# Antibody replacements against a bacterial DUF6922 protein

The surface covered by the antibody Fv included two loop regions of the target, a bacterial DUF6922 domain-containing protein, and part of a helix that lies between them in sequence. It mixed aromatic side chains with acidic and basic ones. All structures and binding effects described here were computed, and none was measured.

Target sequence: MQLSNTAFWDVDMAKMDEDQHADFIIARVFQYGLMSDIKAVIKHYDAQTINQALKNYRGLNRQTVNFAKVLGYL

Starting antibody: VH: EVKLEESGAELVRPGASVTLSCAASGYSFTDHAIHWVKQPPVGGLEWIGTLSPSTGNTAYNQNFKGRATLTADKSSSTAYMELRSLTSEDSAVYYCTRPQLLRVSSHYTPALAYWGQGTSVTVSS VL: DIQMTQSPSSLSASLGGKVTITCQSSQDVNLNLGWYQHKPGKGPRLLIHYADNLAPDIPSRFSGSGSGRDYSFSISNLEPEDTATYYCLQNDKPPLTFGAGTKLELK

The two are predicted to dock like this:
């Protein structure tokens, strides 16, 4: 999965594990990522994984929650 | 044990440049970003910026853009900060710090978990 | 930039007592707020991350709470070693910004 650094200004992407840190990756990309990053996440993870990550992420801003609802993940 | 060892105290003249170093050990240097933080003699802490050792990507506080340059040397596991055009306002202690993804219930979030001991910079005429 | 308003600027407290320090952000920081202890000659020490989670190896007498724009940090059962300056930090959006700090003195 190829992601820009747009959503990851404070961490090095090389240490992020696509499985262990899936919820952090999904939430950050939905909240701060480029549209190309969002498409990459949607292609890589199944809908249940995305739903669980966004449901369990306490710090989603209102705009991100609304966006995810429109897409059918929340 | 993760360690960030910073370079020794610097005494410099106004208008000069200084380069501070932060030698990392106890982890794979290219796995984590390095941030820099300023502590002036009075007042609070100020974030300067961050660098990815693996990619070279940086982000800067606008207050330091054009005067601070963050770099890294992978072979020595050392991060560097150059400050240019120094004034007395730049007299401070400077820290390097490294984030950690920490588990919070069912997900992870980053925090600045590891810090160097600080480097004192004194700018005097 | 997100402004962090930390209060009080200083306080004195008795051993065994409890203190509370607050931070208010100029906009929502979505729980992306940490609390740090700083002593002269040392780097800051992470105490609390994500508003209310203890950092590794930090005693449970330190605690955090809050959401949105309003956050609190407390130390219970105060010990002499708690004499330090305490800072909040938001890491929701760059630039990362700190509160001005609170100096705690034990009587």
């Amino acid at each position: 999965m190829q992601l820009s650094n747009t959503a990851f200004w404070d961490v090095d992407m090389a240490k992020m594990d696509e499985d262990q840190h899936a919820d952090f990756i999904i939430a950050r990309v939905f909240q701060y990522g480029l549209m190309s990053d969002i498409k990459a996440v949607i292609k890589h993870y199944d809908a249940q994984t995305i739903n669980q990550a966004l449901k369990n992420y306490r710090g989603l801003n209102r705009q991100t929650v609304n966006f995810a609802k429109v897409l059918g993940y929340l | 044990e993760v360690k960030l060892e910073e370079s020794g105290a610097e005494l410099v003249r106004p208008g000069a440049s200084v380069t501070l170093s932060c030698a990392a050990s106890g982890y794979s240097f290219t796995d984590h970003a390095i941030h820099w933080v300023k502590q002036p003699p009075v007042g609070g802490l100020e974030w300067i910026g961050t660098l990815s050792p693996s990619t070279g990507n940086t982000a800067y506080n606008q207050n330091f853009k054009g005067r601070a340059t963050l770099t890294a040397d992978k072979s020595s596991s050392t991060a560097y900060m150059e400050l240019r055009s120094l004034t007395s306002e730049d007299s401070a202690v400077y820290y390097c710090t490294r984030p950690q993804l920490l588990r919070v219930s069912s997900h992870y979030t980053p925090a600045l978990a590891y810090w160097g001991q600080g480097t004192s910079v004194t700018v005097s005429s | 930039d997100i402004q962090m308003t930390q209060s009080p600027s200083s306080l004195s407290a008795s051993l065994g007592g409890k203190v509370t320090i607050t931070c208010q952000s100029s906009q929502d920081v979505n729980l992306n707020l940490g609390w740090y202890q700083h002593k002269p000659g040392k780097g800051p020490r992470l105490l609390i991350h994500y508003a209310d989670n203890l950092a590794p190896d930090i005693p449970s007498r330190f605690s955090g709470s809050g959401s949105g724009r309003d956050y609190s940090f407390s130390i219970s059962n105060l010990e002499p070693e708690d004499t330090a300056t305490y800072y909040c930090l938001q890491n929701d959006k760059p630039p990362l910004t700190f509160g001005a700090g609170t100096k705690l003195e034990l009587k």

Numbering runs sequentially along each chain. H: and L: mark the antibody's heavy and light chains, and residues without a prefix belong to the target.

In the starting model, the heavy chain's CDR-H1 and CDR-H2 met the loop at Asp10, Val11 and Asp12, along with nearby Lys15. CDR-H3 spanned Gln20, His21, Asp23 and Phe24 and reached Asn56 and Tyr57. The light chain covered Trp9, Tyr32, Arg58 and Gly59. Each mutant was made from the best design so far, initially the starting antibody, and compared with it.

## H:Leu101Asp

H:Leu101 in CDR-H3 rested against His21 and Phe24. With aspartate there, computed binding went down, and the leucine stayed. No reliable pose emerged for the mutant. A short, charged side chain was probably a poor substitute for a hydrocarbon against these rings.

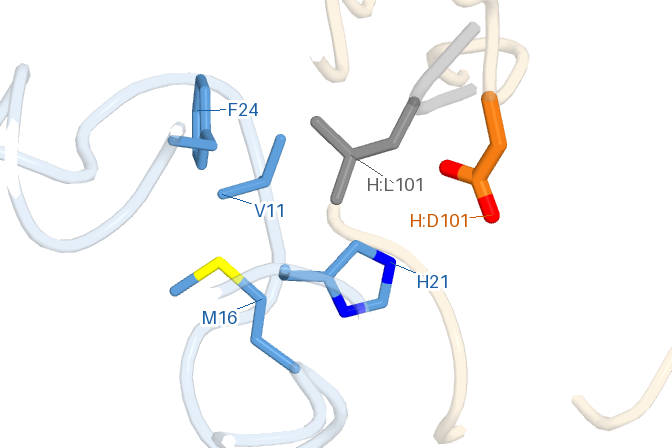
H:Leu101Asp near Val11, Met16, His21 and Phe24, with the old side chain in gray, the new one in orange and target residues in blue. Throughout, dashed lines are the polar contacts of just the one model drawn; the discussion ignores those that don't recur across predictions.

## H:His32Phe

In CDR-H1, H:His32 lay against Lys15. The phenylalanine mutant was inferior by the score and was dropped. Its pose was uncertain, so the cause remained unclear, though a wholly nonpolar ring may have suited this charged area less well than histidine.

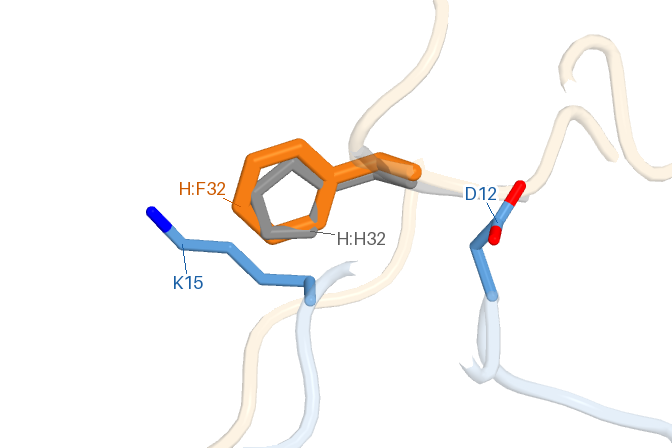
H:His32Phe with Asp12 and Lys15.

## H:His35Tyr

H:His35, also in CDR-H1, contacted Asp10 and hydrogen-bonded to its backbone. Tyrosine sent computed binding sharply down, so histidine was retained. The complex could not be modelled with confidence. The longer ring may have crowded the loop while failing to reproduce the hydrogen bond.

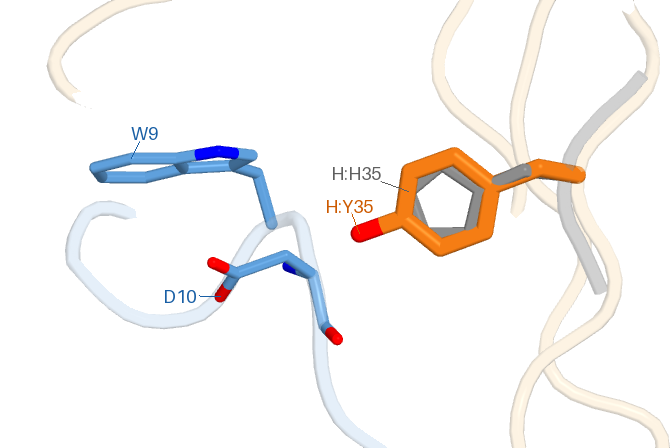
H:His35Tyr beside Trp9 and Asp10.

## H:Thr50Ser

H:Thr50 in CDR-H2 only grazed Trp9. Serine left computed binding essentially unchanged and was not adopted. It formed a hydrogen bond to the Trp9 backbone, and H:Asn57 came against Asn5. Either small hydroxyl side chain apparently fitted, and the added contacts brought no clear advantage.

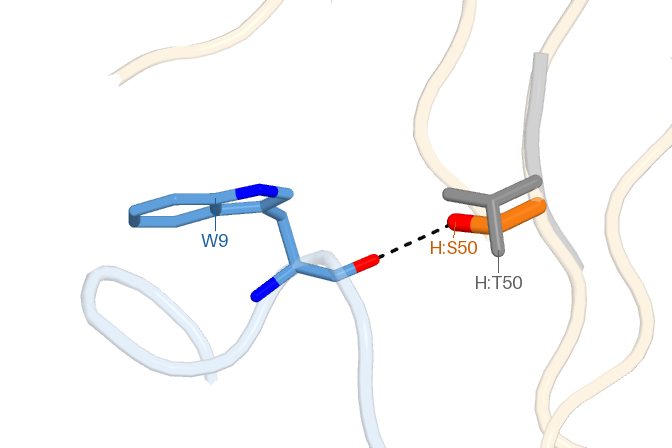
H:Thr50Ser next to Trp9.

## H:Asp31Ser

H:Asp31 in CDR-H1 touched Lys15 and formed a salt bridge with it. The serine mutant was about level by the score, and aspartate remained. Serine still touched the lysine but could not pair with its charge. The bridge seemed to contribute little, as often happens when water competes for both partners.

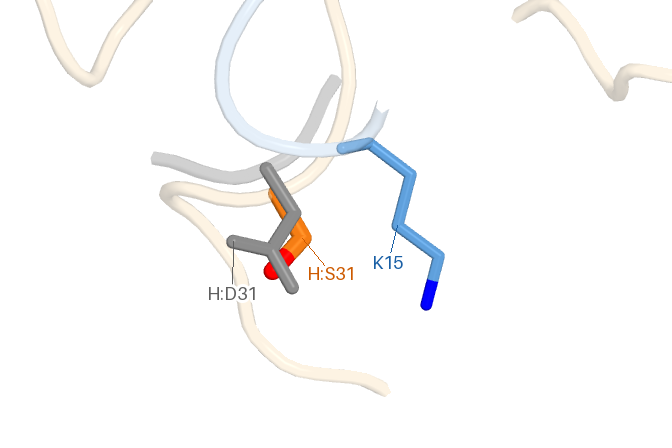
H:Asp31Ser facing Lys15.

## H:His107Lys

Within CDR-H3, H:His107 sat against Asp23 and Tyr57. Computed binding went down steeply with lysine, which was rejected. No trustworthy pose was obtained. Although a positive charge might seem a match for Asp23, the result suggested that a compact ring against Tyr57 mattered more. Repulsion from nearby Arg58 was also possible.

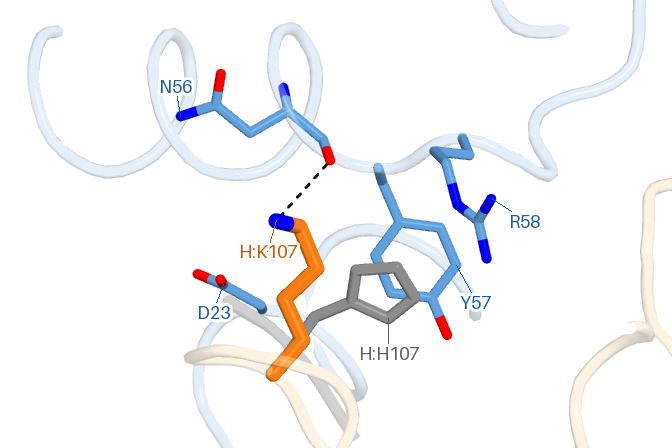
H:His107Lys among Asp23, Asn56, Tyr57 and Arg58.

## H:Ala33Asn

The methyl group of H:Ala33 in CDR-H1 contacted Val11. With asparagine, computed binding went up, and this mutant became the best design so far. The new residue kept Val11, added contact with Asp10 and hydrogen-bonded to the Trp9 backbone. Elsewhere, H:Ser106 eased away from Asn56 and H:Pro110 from Asp10. A small neutral amide probably suited this spot because it could engage the loop's backbone without adding charge.

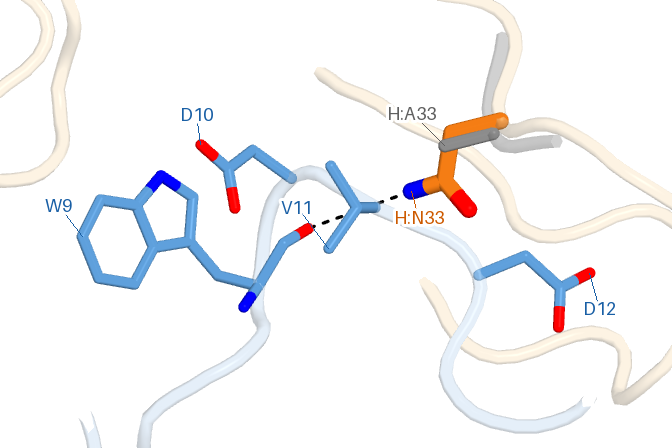
H:Ala33Asn alongside Trp9, Asp10, Val11 and Asp12.

## H:Asn33Glu

The newly installed H:Asn33, with its bond to the Trp9 backbone and contacts with Asp10 and Val11, was exchanged for glutamate. This mutant was far inferior by the score and was discarded. It had no dependable pose. A longer, negative side chain would likely have been unwelcome between Asp10 and Asp12.

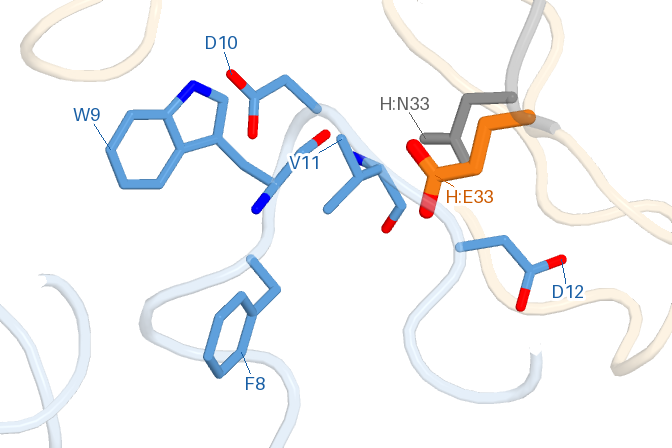
H:Asn33Glu by the target segment from Phe8 to Asp12.

## H:Asn33Pro

Proline was also tried in place of H:Asn33, which lay along Trp9, Asp10 and Val11. Computed binding went down heavily, leaving asparagine in place. The pose was unresolved. Proline cannot donate a hydrogen bond, but alanine's side chain could not either, so strain on the CDR-H1 backbone may have added to the loss.

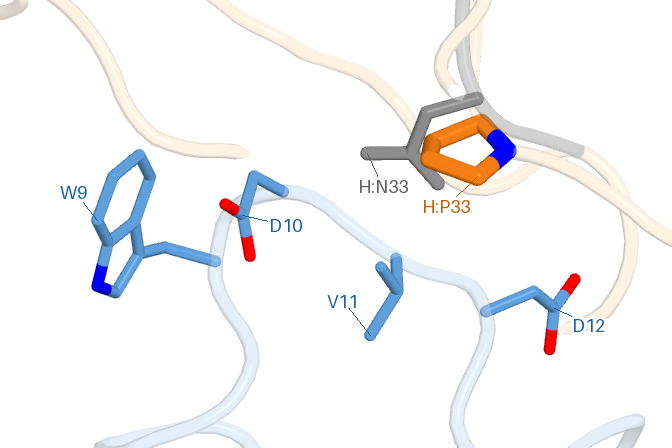
H:Asn33Pro with Trp9, Asp10, Val11 and Asp12.

## L:Leu31Gln

L:Leu31 in CDR-L1 leaned on Arg58. Glutamine proved inferior by the score and was not kept. It hydrogen-bonded to Arg58, and L:Tyr50 gained a bond to that residue's backbone. These polar links apparently did not compensate for losing leucine's nonpolar surface against the long arginine side chain.

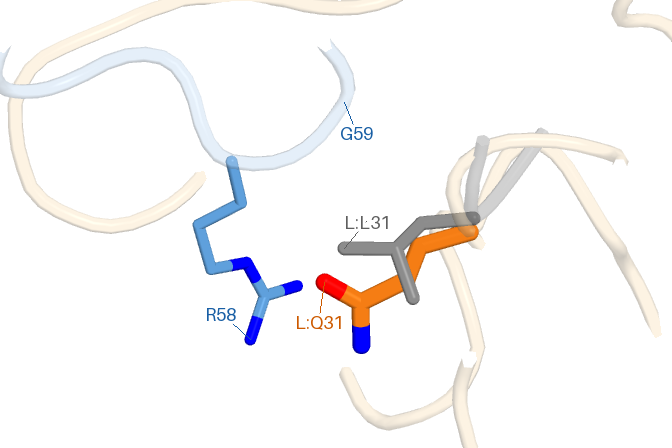
L:Leu31Gln near Arg58 and Gly59.

## H:Ser106His

H:Ser106 in CDR-H3 now made only glancing contact with Asp23 and Asn56. Histidine produced no appreciable change in computed binding, so serine stayed. The ring settled against Asn56, and H:His107 gained a hydrogen bond to the Arg58 backbone. The position seemed to have room for a larger residue without rewarding it.

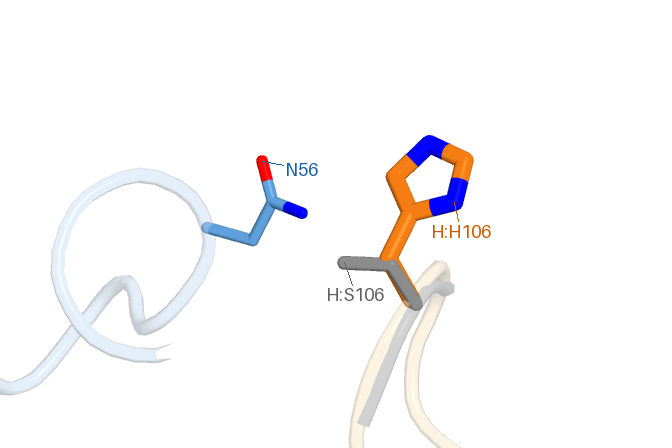
H:Ser106His next to Asn56.

## H:Tyr108Gln

H:Tyr108 in CDR-H3 lay across Gln20 and His21 and hydrogen-bonded to Gln20. The glutamine mutant was greatly inferior by the score, and tyrosine was preserved. No convincing pose was found. Glutamine can also form hydrogen bonds, so the broad aromatic face was probably what it failed to replace.

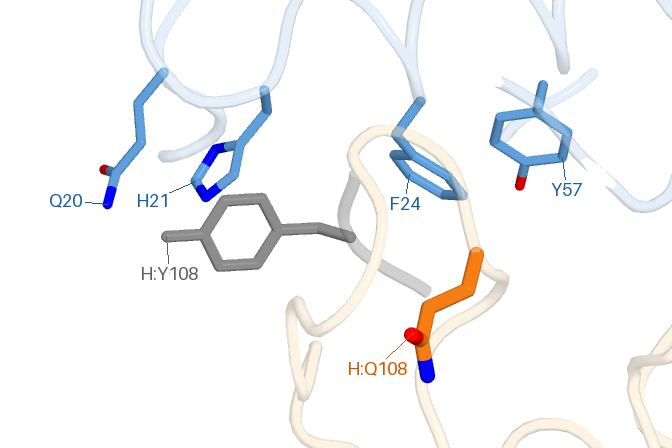
H:Tyr108Gln, overlaid on the earlier design's pose, with Gln20, His21, Phe24 and Tyr57.

## L:Asp52Phe

In CDR-L2, L:Asp52 formed a salt bridge with Arg58. Computed binding went down with phenylalanine, which was set aside. The ring lay against the arginine but offered no opposite charge. This charge pair appeared to matter more than the one at Lys15.

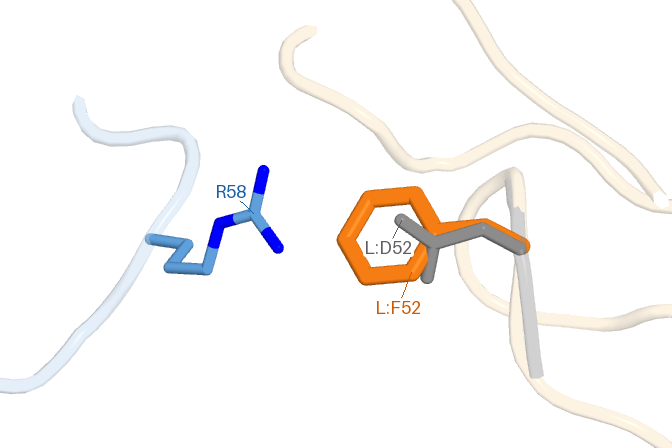
L:Asp52Phe facing Arg58.

## H:Thr109Ile

H:Thr109 in CDR-H3 just brushed Tyr57. By the score, isoleucine was neither superior nor inferior, and it was not carried forward. It made fuller contact with Tyr57, but that extra nonpolar surface seemed to be worth little.

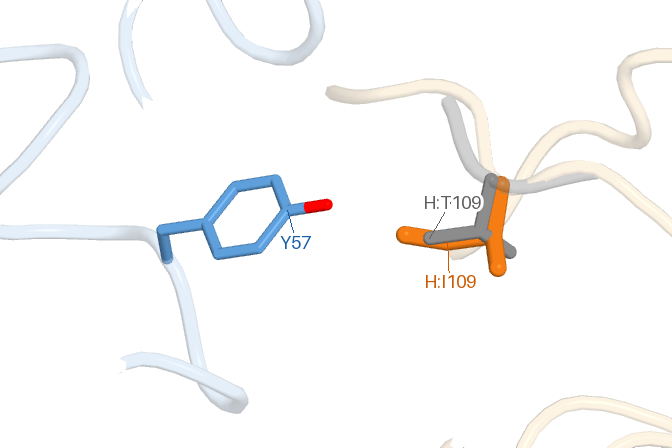
H:Thr109Ile beside Tyr57.

## H:Pro110Val

H:Pro110 in CDR-H3 nestled against Val11 and Phe24. Valine drove computed binding up by a large margin, and the mutant, which retained H:Asn33, became the best design so far.

Valine touched the same two residues, while contacts shifted around it. H:Asn33 gained a hydrogen bond to the Asp10 backbone, H:Leu101 reached Met16, and H:Arg103 formed a salt bridge with Asp23. H:Asp31 lost its close packing on Lys15, and H:Ser54 lost its bond to Asp12. Removing the proline ring may have let CDR-H3 settle more favorably while keeping a nonpolar side chain on this patch.

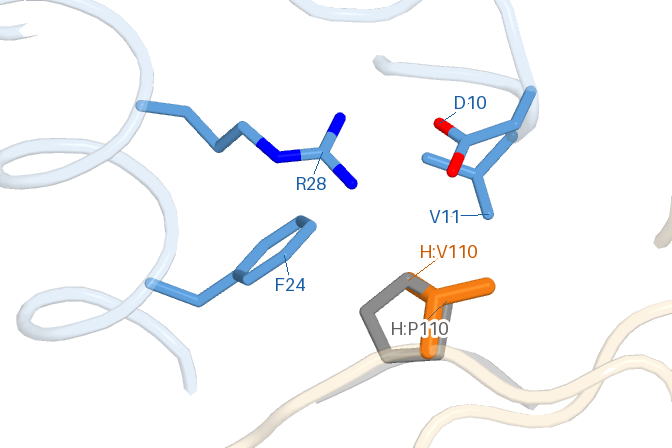
H:Pro110Val among Asp10, Val11, Phe24 and Arg28.

## H:Thr50Tyr

At this stage H:Thr50 in CDR-H2 lightly touched Trp9 and Asp10. With tyrosine, computed binding went far down, and threonine remained.

The ring lay against Trp9, but H:Asn33 lost both its hydrogen bond and its packing with Asp10, and H:Pro99 left Val11. New contacts from H:Asn33 and H:Ser54 to Asp12, and from H:Asp31 to Lys15, did not compensate. Since serine had been tolerated here, tyrosine's bulk probably displaced the target loop.

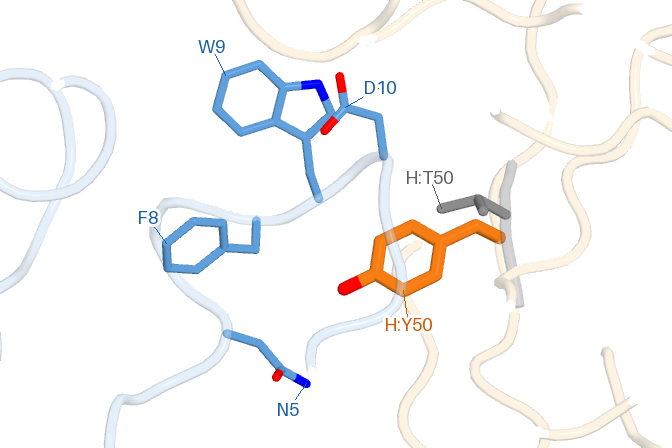
H:Thr50Tyr with Asn5, Phe8, Trp9 and Asp10.

## L:Leu96Ala

L:Leu96 in CDR-L3 had only marginal contact with Trp9. The alanine mutant was superior by the score and became the best design so far.

Alanine itself scarcely reached Trp9, but L:Asn91 and the framework residue H:Trp47 now both pressed against it. The H:Arg103 bridge to Asp23 disappeared, as did a contact between L:Asn30 and Asn61. The smaller side chain probably made room for Trp9 to sit more snugly between the two chains.

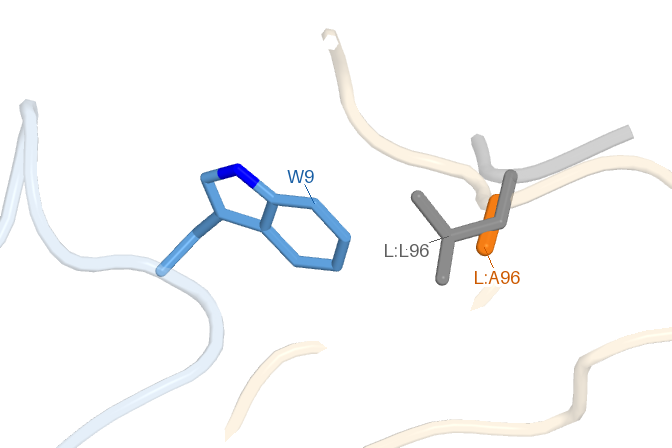
L:Leu96Ala near Trp9.

## The final design

The best design overall carried H:Ala33Asn + H:Pro110Val + L:Leu96Ala. It was far superior to the starting antibody by the score, and its interface was predicted with confidence.

Final antibody: VH: EVKLEESGAELVRPGASVTLSCAASGYSFTDHNIHWVKQPPVGGLEWIGTLSPSTGNTAYNQNFKGRATLTADKSSSTAYMELRSLTSEDSAVYYCTRPQLLRVSSHYTVALAYWGQGTSVTVSS VL: DIQMTQSPSSLSASLGGKVTITCQSSQDVNLNLGWYQHKPGKGPRLLIHYADNLAPDIPSRFSGSGSGRDYSFSISNLEPEDTATYYCLQNDKPPATFGAGTKLELK

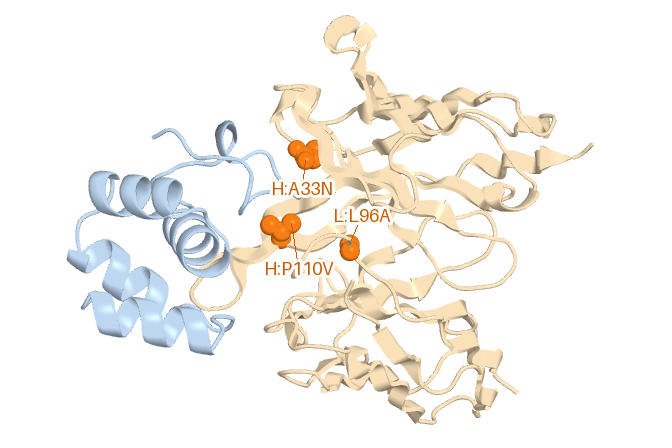
The whole final complex, with the target in pale blue, the antibody in pale orange and side chains that differ from the start as orange spheres.

## What the predictions favored against this target

Along the loop from Trp9 to Asp12, the predictions favored compact side chains that hydrogen-bonded to the target's backbone. H:His35 bonded to Asp10, and H:Asn33 ended up bonded to both Asp10 and Asp12. Trp9 appeared to need room, provided by alanine at L:96 and threonine or serine at H:50. Tyrosine at H:35 or H:50, glutamate or proline at H:33, and phenylalanine at H:32 were disfavored.

The patch formed by Val11, Met16, His21 and Phe24 was best served by the nonpolar H:Leu101 and H:Val110, with valine much preferred to proline. Beside it, the predictions favored rings, with H:Tyr108 over Gln20 and His21 and H:His107 against Asp23 and Tyr57. Aspartate at H:101, lysine at H:107 and glutamine at H:108 were replacements to avoid.

At Arg58, the models preferred nonpolar contact from L:Leu31 together with the negative charge of L:Asp52. The salt bridge to Lys15 looked dispensable, and larger residues at H:106 and H:109 added little. Extra contacts alone did not raise computed binding, and two of the three retained replacements appeared to work mainly by letting neighboring residues fit better.